# Designing a minibinder against the Prp protease

The target is ribosomal processing cysteine protease Prp from Spirochaetota.

Target sequence: MIKVIFIKKEKCNSTYAYNFIEISGHASYNSNISLPCAAISFLIQSVSGFLKLHNIEACQDDGDTCSFNLDKLKQFDPDLVDYFVFSLKLIARDFPDDINIIY

Starting binder: SKWILNDEEFEDAITVIVKILAESPKTGKKFIETAGKIIYLYFEGPINPSAKKAVEKLAKDENPKVKEAAKIILKVVEEVEKEQKEKEKN

Predicted starting complex, target first:
């Protein structure tokens, strides 16, 4: 099961309910990952790669958890934030047994 | 990293994302264009040709919503590719 956790870590820009997203979970094997896990992994890798291409340090991956700083993403590209959040919620809605969103 | 995908997994992932974006009532052209920019990353870097192949296949899909979304994505990718090539000439 993949966990998507929406977190408020600081009071900066406190008009939002959260300012970080942490994504963690297990794919069984690279050759055996489920369709929703593949979609989430693509979303994470493509967004983090896009941030690296533009030298934006808004993503950290410690090997188990990938963390996104939404305040920094919003400063870079607010449409990317909306796309990322919308896509996570949409995939989780369609695959509720595989992805758990935590507010 | 447990987030690395092989070619088939990339095709499946792109297919799911494009179909969900095409069917979502909140998805506008702007979000589909943003997806196109993100997919371009896979074409330019250590490019996975399966990402482009998946979108090209979806641009021929019988579902008109999926077809249109995939065509928007391909157009954005091609525009970014052209801009990149023009920069490299100088």
């Amino acid at each position: 099961m993949i966990k998507v956790i929406f977190i408020k870590k600081e009071k900066c820009n406190s008009t939002y309910a959260y300012n970080f997203i942490e994504i963690s979970g297990h794919a069984s094997y690279n050759s055996n990952i489920s369709l929703p896990c593949a979609a989430i992994s693509f979303l994470i890798q493509s967004v983090s790669g896009f941030l690296k291409l533009h030298n934006i340090e808004a993503c950290q991956d410690d090997g188990d958890t990938c963390s996104f700083n939404l305040d920094k993403l919003k400063q870079f590209d607010p449409d990317l934030v909306d796309y990322f959040v919308f896509s996570l919620k949409l995939i989780a809605r369609d695959f509720p047994d595989d992805i758990n969103i935590i507010y | 990293s447990k987030w690395i995908l092989n070619d088939e997994e990339f095709e499946d992932a792109i297919t799911v994302i494009v179909k969900i974006l095409a069917e979502s009532p909140k998805t506008g052209k702007k979000f589909i264009e943003t997806a196109g920019k993100i997919i371009y990353l896979y074409f330019e870097g250590p490019i996975n040709p399966s990402a482009k192949k998946a979108v090209e296949k979806l641009a021929k899909d019988e579902n008109p919503k999926v077809k249109e979304a995939a065509k928007i994505i391909l157009k954005v990718v091609e525009e970014v590719e052209k801009e990149q090539k023009e920069k490299e000439k100088n």

All structures and effects described here are computational predictions, not measurements.

## Round 1: F31->A, K37->D, L41->Y

These changes in the binder's second helix remove a ring, reverse a charge and add a ring. The starting design, our baseline, has no reliable docked position, so the old residues have no known contacts. The computed effect on binding is flat. The variant doesn't settle on the target either, and the baseline stays.

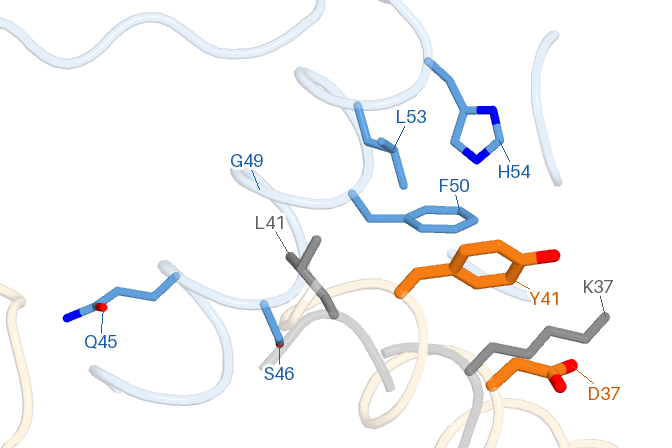
L41->Y and K37->D near target Q45, S46, F50 and L53, with old side chains gray, new ones orange and target residues blue. The close-ups each come from a single predicted structure, whose polar contacts are dashed; the description keeps to bonds found in a majority of the models.

## Round 2: Y42->K

An aromatic residue in the binder's second helix, with no established partner, becomes a flexible, positive lysine. Predicted binding is unchanged. The placement remains uncertain, and the change is dropped.

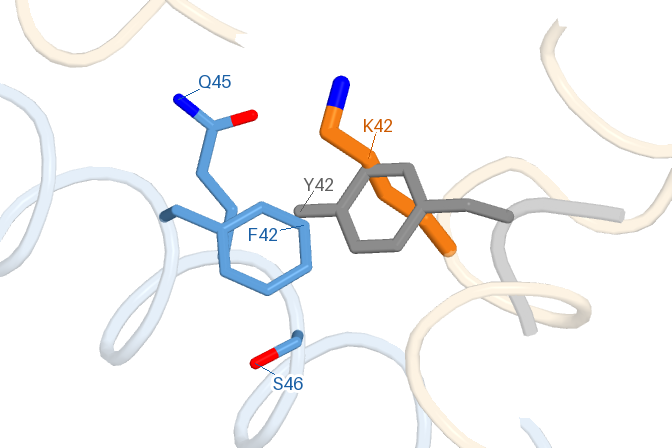
Binder Y42->K with target F42, Q45 and S46.

## Round 3: A35->S

This adds a hydroxyl to a small second-helix residue whose contacts are unknown. Binding is likely to be comparable. No dependable interface emerges, so the binder keeps alanine.

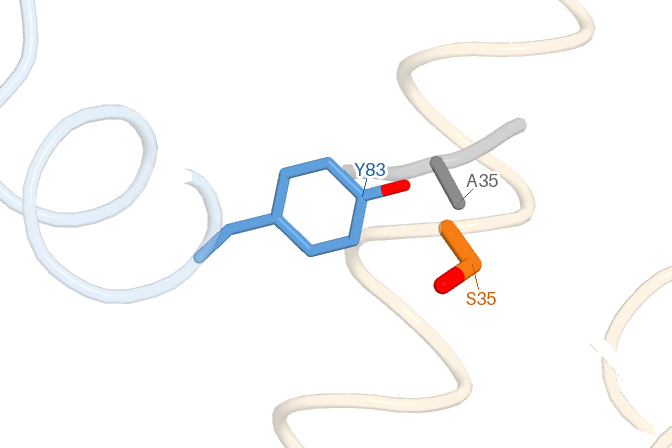
Binder A35->S with target Y83.

## Round 4: A13->E, K30->R, Y42->D

Each binder helix gains an acid, and a second-helix lysine becomes arginine. None of the old residues has a known partner. The model predicts a loss in affinity relative to the baseline. With neither design reliably docked, contacts can't explain it.

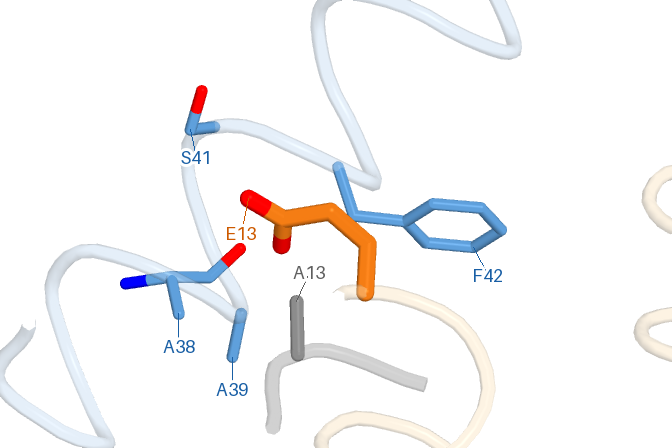
Binder A13->E with target A38, A39, S41 and F42.

## Round 5: K30->N

The same binder lysine, still without a defined partner, becomes a shorter, neutral asparagine. Against the baseline, computed binding is level. Removing the charge does not settle the docking, and K30 stays.

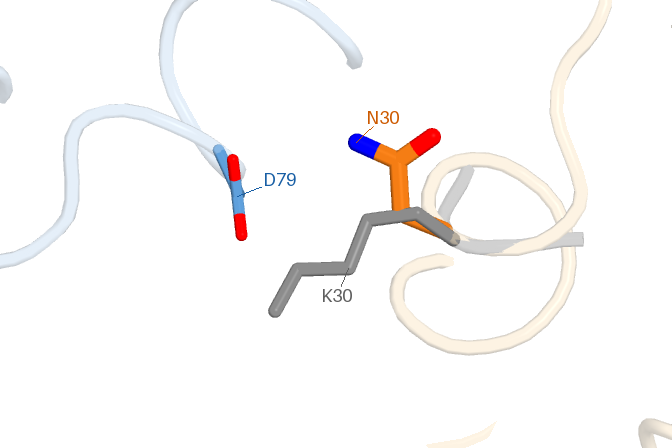
Binder K30->N with target D79.

## Round 6: W3->S, A13->Y, I17->L

The binder's N-terminal loop loses a large ring, while its first helix gains one and trades isoleucine for leucine. The old contacts are undetermined. Predicted binding is impaired. There is no trustworthy interface to say why, and all three are discarded.

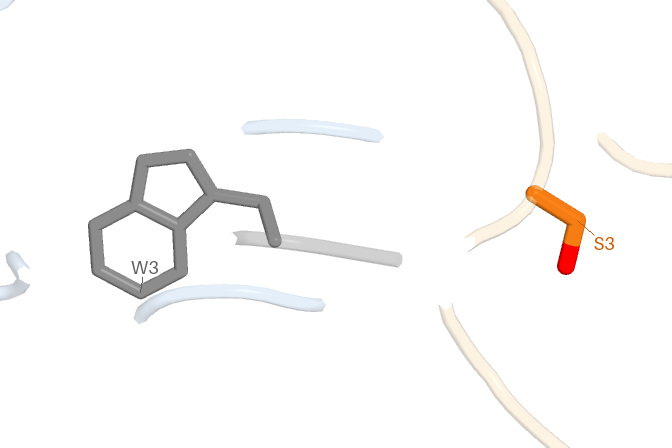
W3->S, with the old binder laid onto the new pose and no target residue close enough to draw.

## Round 7: W3->S, E9->N, I20->W

The same loop change comes with a lost charge and a bulkier side chain in the binder's first helix, again at positions without known contacts. Binding is likely to be poorer. W3->S is shared with round 6, but it is never tested alone and the docking stays uncertain, so the cause is open.

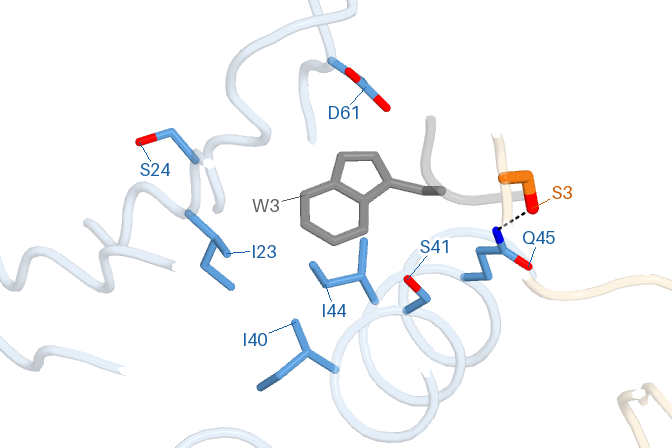
Binder W3->S with target I23, S24, S41, I44 and Q45.

## Round 8: I4->L, I14->L, L21->K

Binder isoleucines in the N-terminal loop and first helix become leucines, and a first-helix leucine becomes lysine. None has an assignable contact. The variant is expected to lose affinity. Charging a hydrophobic position could be costly, but no reliable structure shows this, and the baseline stands.

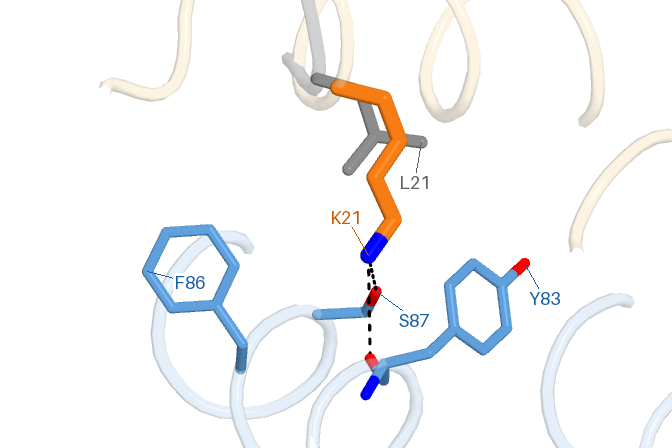
Binder L21->K with target Y83, F86 and S87.

## Round 9: A13->G

This removes just a methyl group from the binder's first helix, at a position with no known contacts. The computed effect on binding is strongly positive, and the variant becomes the baseline.

The binder now docks convincingly, with G13 grazing target A38, A39 and F42. Glycine usually destabilizes a helix, but here it probably lets the binder lie close against a target helix where even alanine is too large. That fits the losses with glutamate and tyrosine at this position, although both came with other changes.

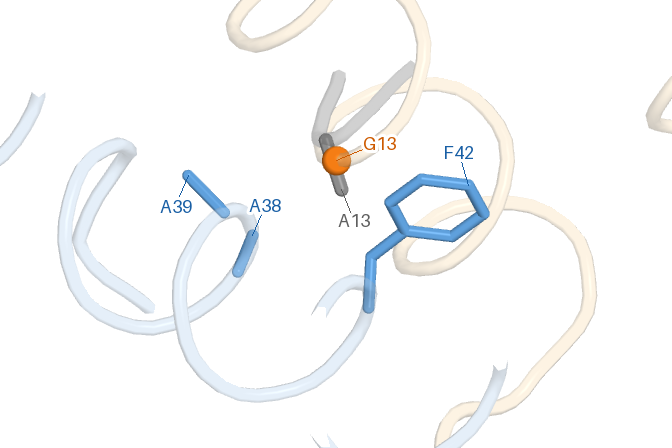
Binder A13->G with target A38, A39 and F42.

## Round 10: V16->Q, S24->A, Y42->K

In the baseline, binder V16 nestles against target L35, A39 and F95. Binder S24, in the loop between the first two helices, touches target L90, and binder Y42 rests on target S46. Predicted binding is severely impaired.

Q16 keeps only L35, A24 still touches L90, and K42 finds no lasting partner. Binder K26 and K37 also lose target F86 and F50, respectively. A polar residue in valine's hydrophobic patch and the loss of the tyrosine ring are both plausible causes. Y42->K looked neutral in round 2, but there was no settled interface to disrupt then.

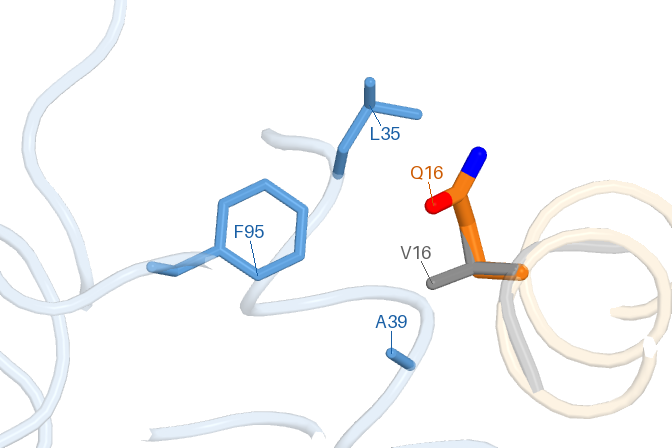
Binder V16->Q with target L35, A39 and F95.

## Round 11: S24->D

The binder's loop serine, which touches target L90, takes on a negative charge. Binding is likely to be about the same. D24 keeps L90 and adds a salt bridge to target R93. Such a pair may gain little if water already satisfies both charges, and the baseline keeps serine.

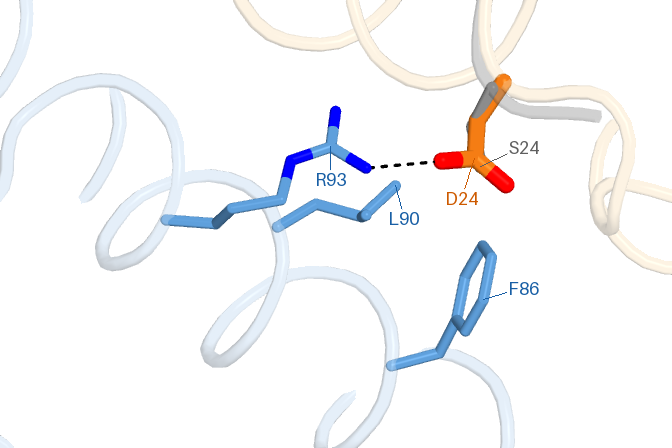
Binder S24->D with target F86, L90 and R93.

## Round 12: K2->Y, W3->N, T34->Y

In the binder's N-terminal loop, K2 forms a salt bridge with target D64, and W3 lies against target I23, S24, A27, S41 and I44. In the second helix, T34 touches target L80 and Y83. The prediction is a loss in affinity relative to the baseline.

Y2 takes over part of the tryptophan's site and hydrogen bonds to the backbone of target S24 and G25, while N3 holds only a backbone hydrogen bond to target Q45. Y34 adds target D77 and D79. However, binder K2, S1 and K37 lose their polar links to target D64, D61 and D77, respectively, and binder I17 trades target I91 for L43. The new contacts apparently fail to repay these losses and the missing tryptophan.

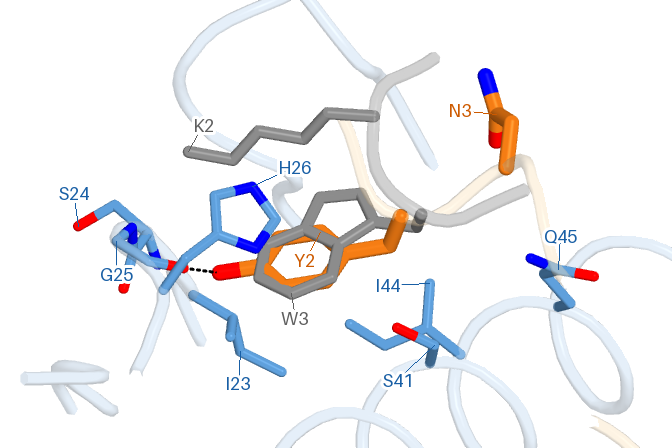
Binder K2->Y and W3->N with target I23, S24, G25, H26, S41, I44 and Q45.

## Round 13: E9->W, I14->F, K37->Q

Binder E9 and I14, in the first helix, touch target I33 and F42, respectively. Binder K37 lies on target F50 and pairs with target D77. Compared with the baseline, computed binding falls sharply.

W9 spreads across target S28, Y29, I33, C37, A38 and S41, and F14 stays on F42. Q37 loses both partners, and the binder's T27 and T34 slip off target F86 and L80. Extra bulk on either side of G13 may disturb the close fit, though losing the lysine could matter as much.

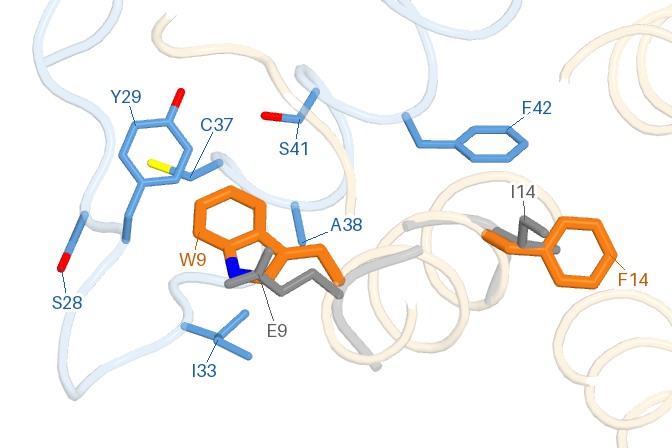
Binder E9->W and I14->F with target S28, Y29, I33, C37, A38, S41 and F42.

## Round 14: L21->P, F31->E, E44->K

Binder L21 touches target F86, and binder F31 sits against target D82, Y83 and F86. Binder E44, in a loop, has no persistent contact. Binding-wise, the variant is predicted to be badly impaired.

Reliable docking disappears. Proline can disrupt the first helix, while E31 replaces aromatic packing with a negative charge near target D82. Either could explain the loss, but neither is tested alone.

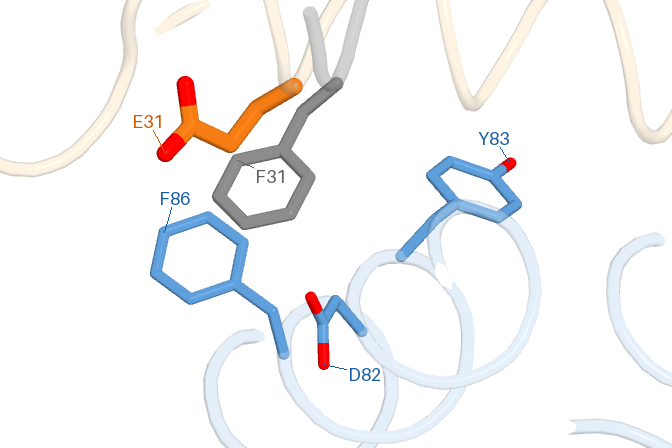
Binder F31->E with target D82, Y83 and F86, the variant laid onto the earlier design's pose.

## Round 15: S24->D, T34->I, I38->L

Binder S24 touches target L90. In the second helix, T34 and I38 both contact target L80 and Y83, and I38 also meets target S46. With these changes, binding is likely to be better, and all three enter the baseline.

D24 pairs with target R93 and touches F86 and L90. I34 rests on target D79 and Y83, while L38 keeps the isoleucine's partners and also reaches target F50. Binder I17 picks up target L43, although binder K37 loses its salt bridge to D77.

Since S24->D alone was neutral, the gain probably involves one or both helix changes. Isoleucine is more hydrophobic than threonine, and leucine's different branching may fit better between the target's aromatic rings.

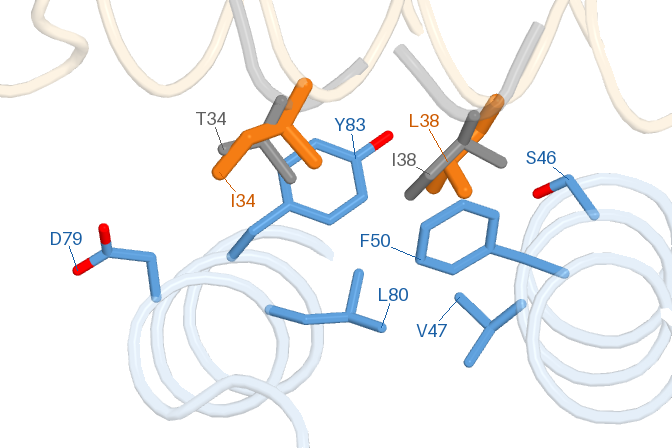
Binder I38->L and T34->I with target S46, V47, F50, D79, L80 and Y83.

## Round 16: D24->E

This lengthens the binder's loop acid, which touches target F86 and L90 and pairs with R93. Predicted affinity is on a par with the baseline. E24 makes the same contacts, suggesting room for either length, and D24 stays.

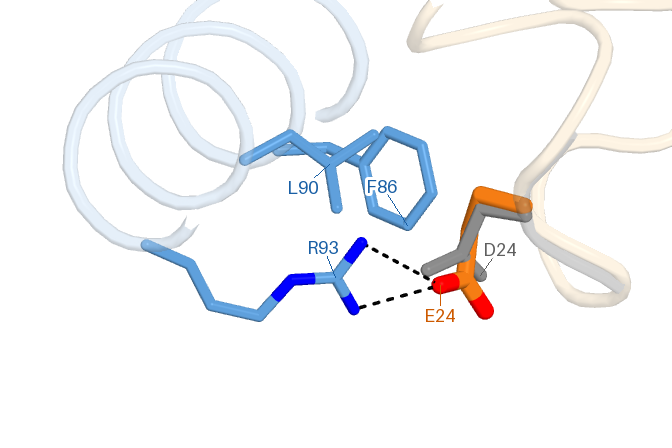
Binder D24->E with target F86, L90 and R93.

## Round 17: E9->F

The first-helix glutamate that touches target I33 becomes aromatic. The computed effect on binding is flat. F9 only brushes target A38, and binder K2 loses a hydrogen bond to the backbone of target G25. The ring seems to find no snug site, so E9 stays.

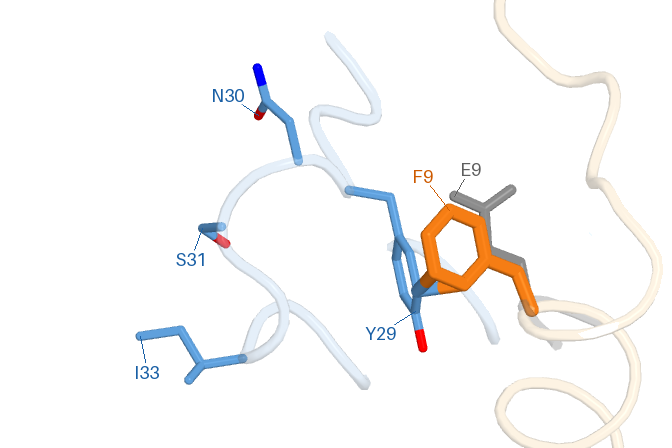
Binder E9->F with target Y29, N30, S31 and I33.

## The final design

The best design is the one from round 15, carrying A13->G, S24->D, T34->I and I38->L. It has a convincing modelled interface and is predicted to bind far better than the start.

Final binder: SKWILNDEEFEDGITVIVKILAEDPKTGKKFIEIAGKLIYLYFEGPINPSAKKAVEKLAKDENPKVKEAAKIILKVVEEVEKEQKEKEKN

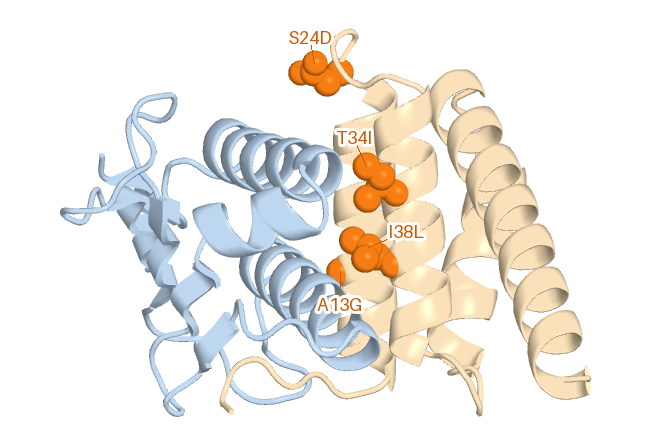
The final complex, with the target pale blue, the binder pale orange and side chains that differ from the start as orange spheres.

## What this target wants

Above all, the predictions favor glycine at binder position 13, facing target A38, A39 and F42. Around it, they favor a hydrophobic first-helix face: F10, I14 and I17 on target F42, V16 on L35, A39 and F95, I20 on L90 and I91, and L21 on F86.

On the second helix, the favored design puts aromatic F31 against target Y83 and F86, aliphatic I34 against Y83, and L38 against F50, L80 and Y83. Binder K37 and L41 also cover target F50, and Y42 lies on Q45 and S46. At the N-terminus, the large ring of W3 covers target I23, S41 and I44.

Charged pairs look secondary. Binder K30 pairs with target D79, and either acid at position 24 reaches R93, but adding that bridge alone brings no clear predicted gain. Nor does phenylalanine at position 9.

The predictions argue against a side chain at position 13 and, more tentatively, against proline at 21, polar replacements for W3, V16, L21 or F31, and added bulk at 9 and 14 together. Those last warnings come from combined changes, so the blame can't be pinned on any one residue.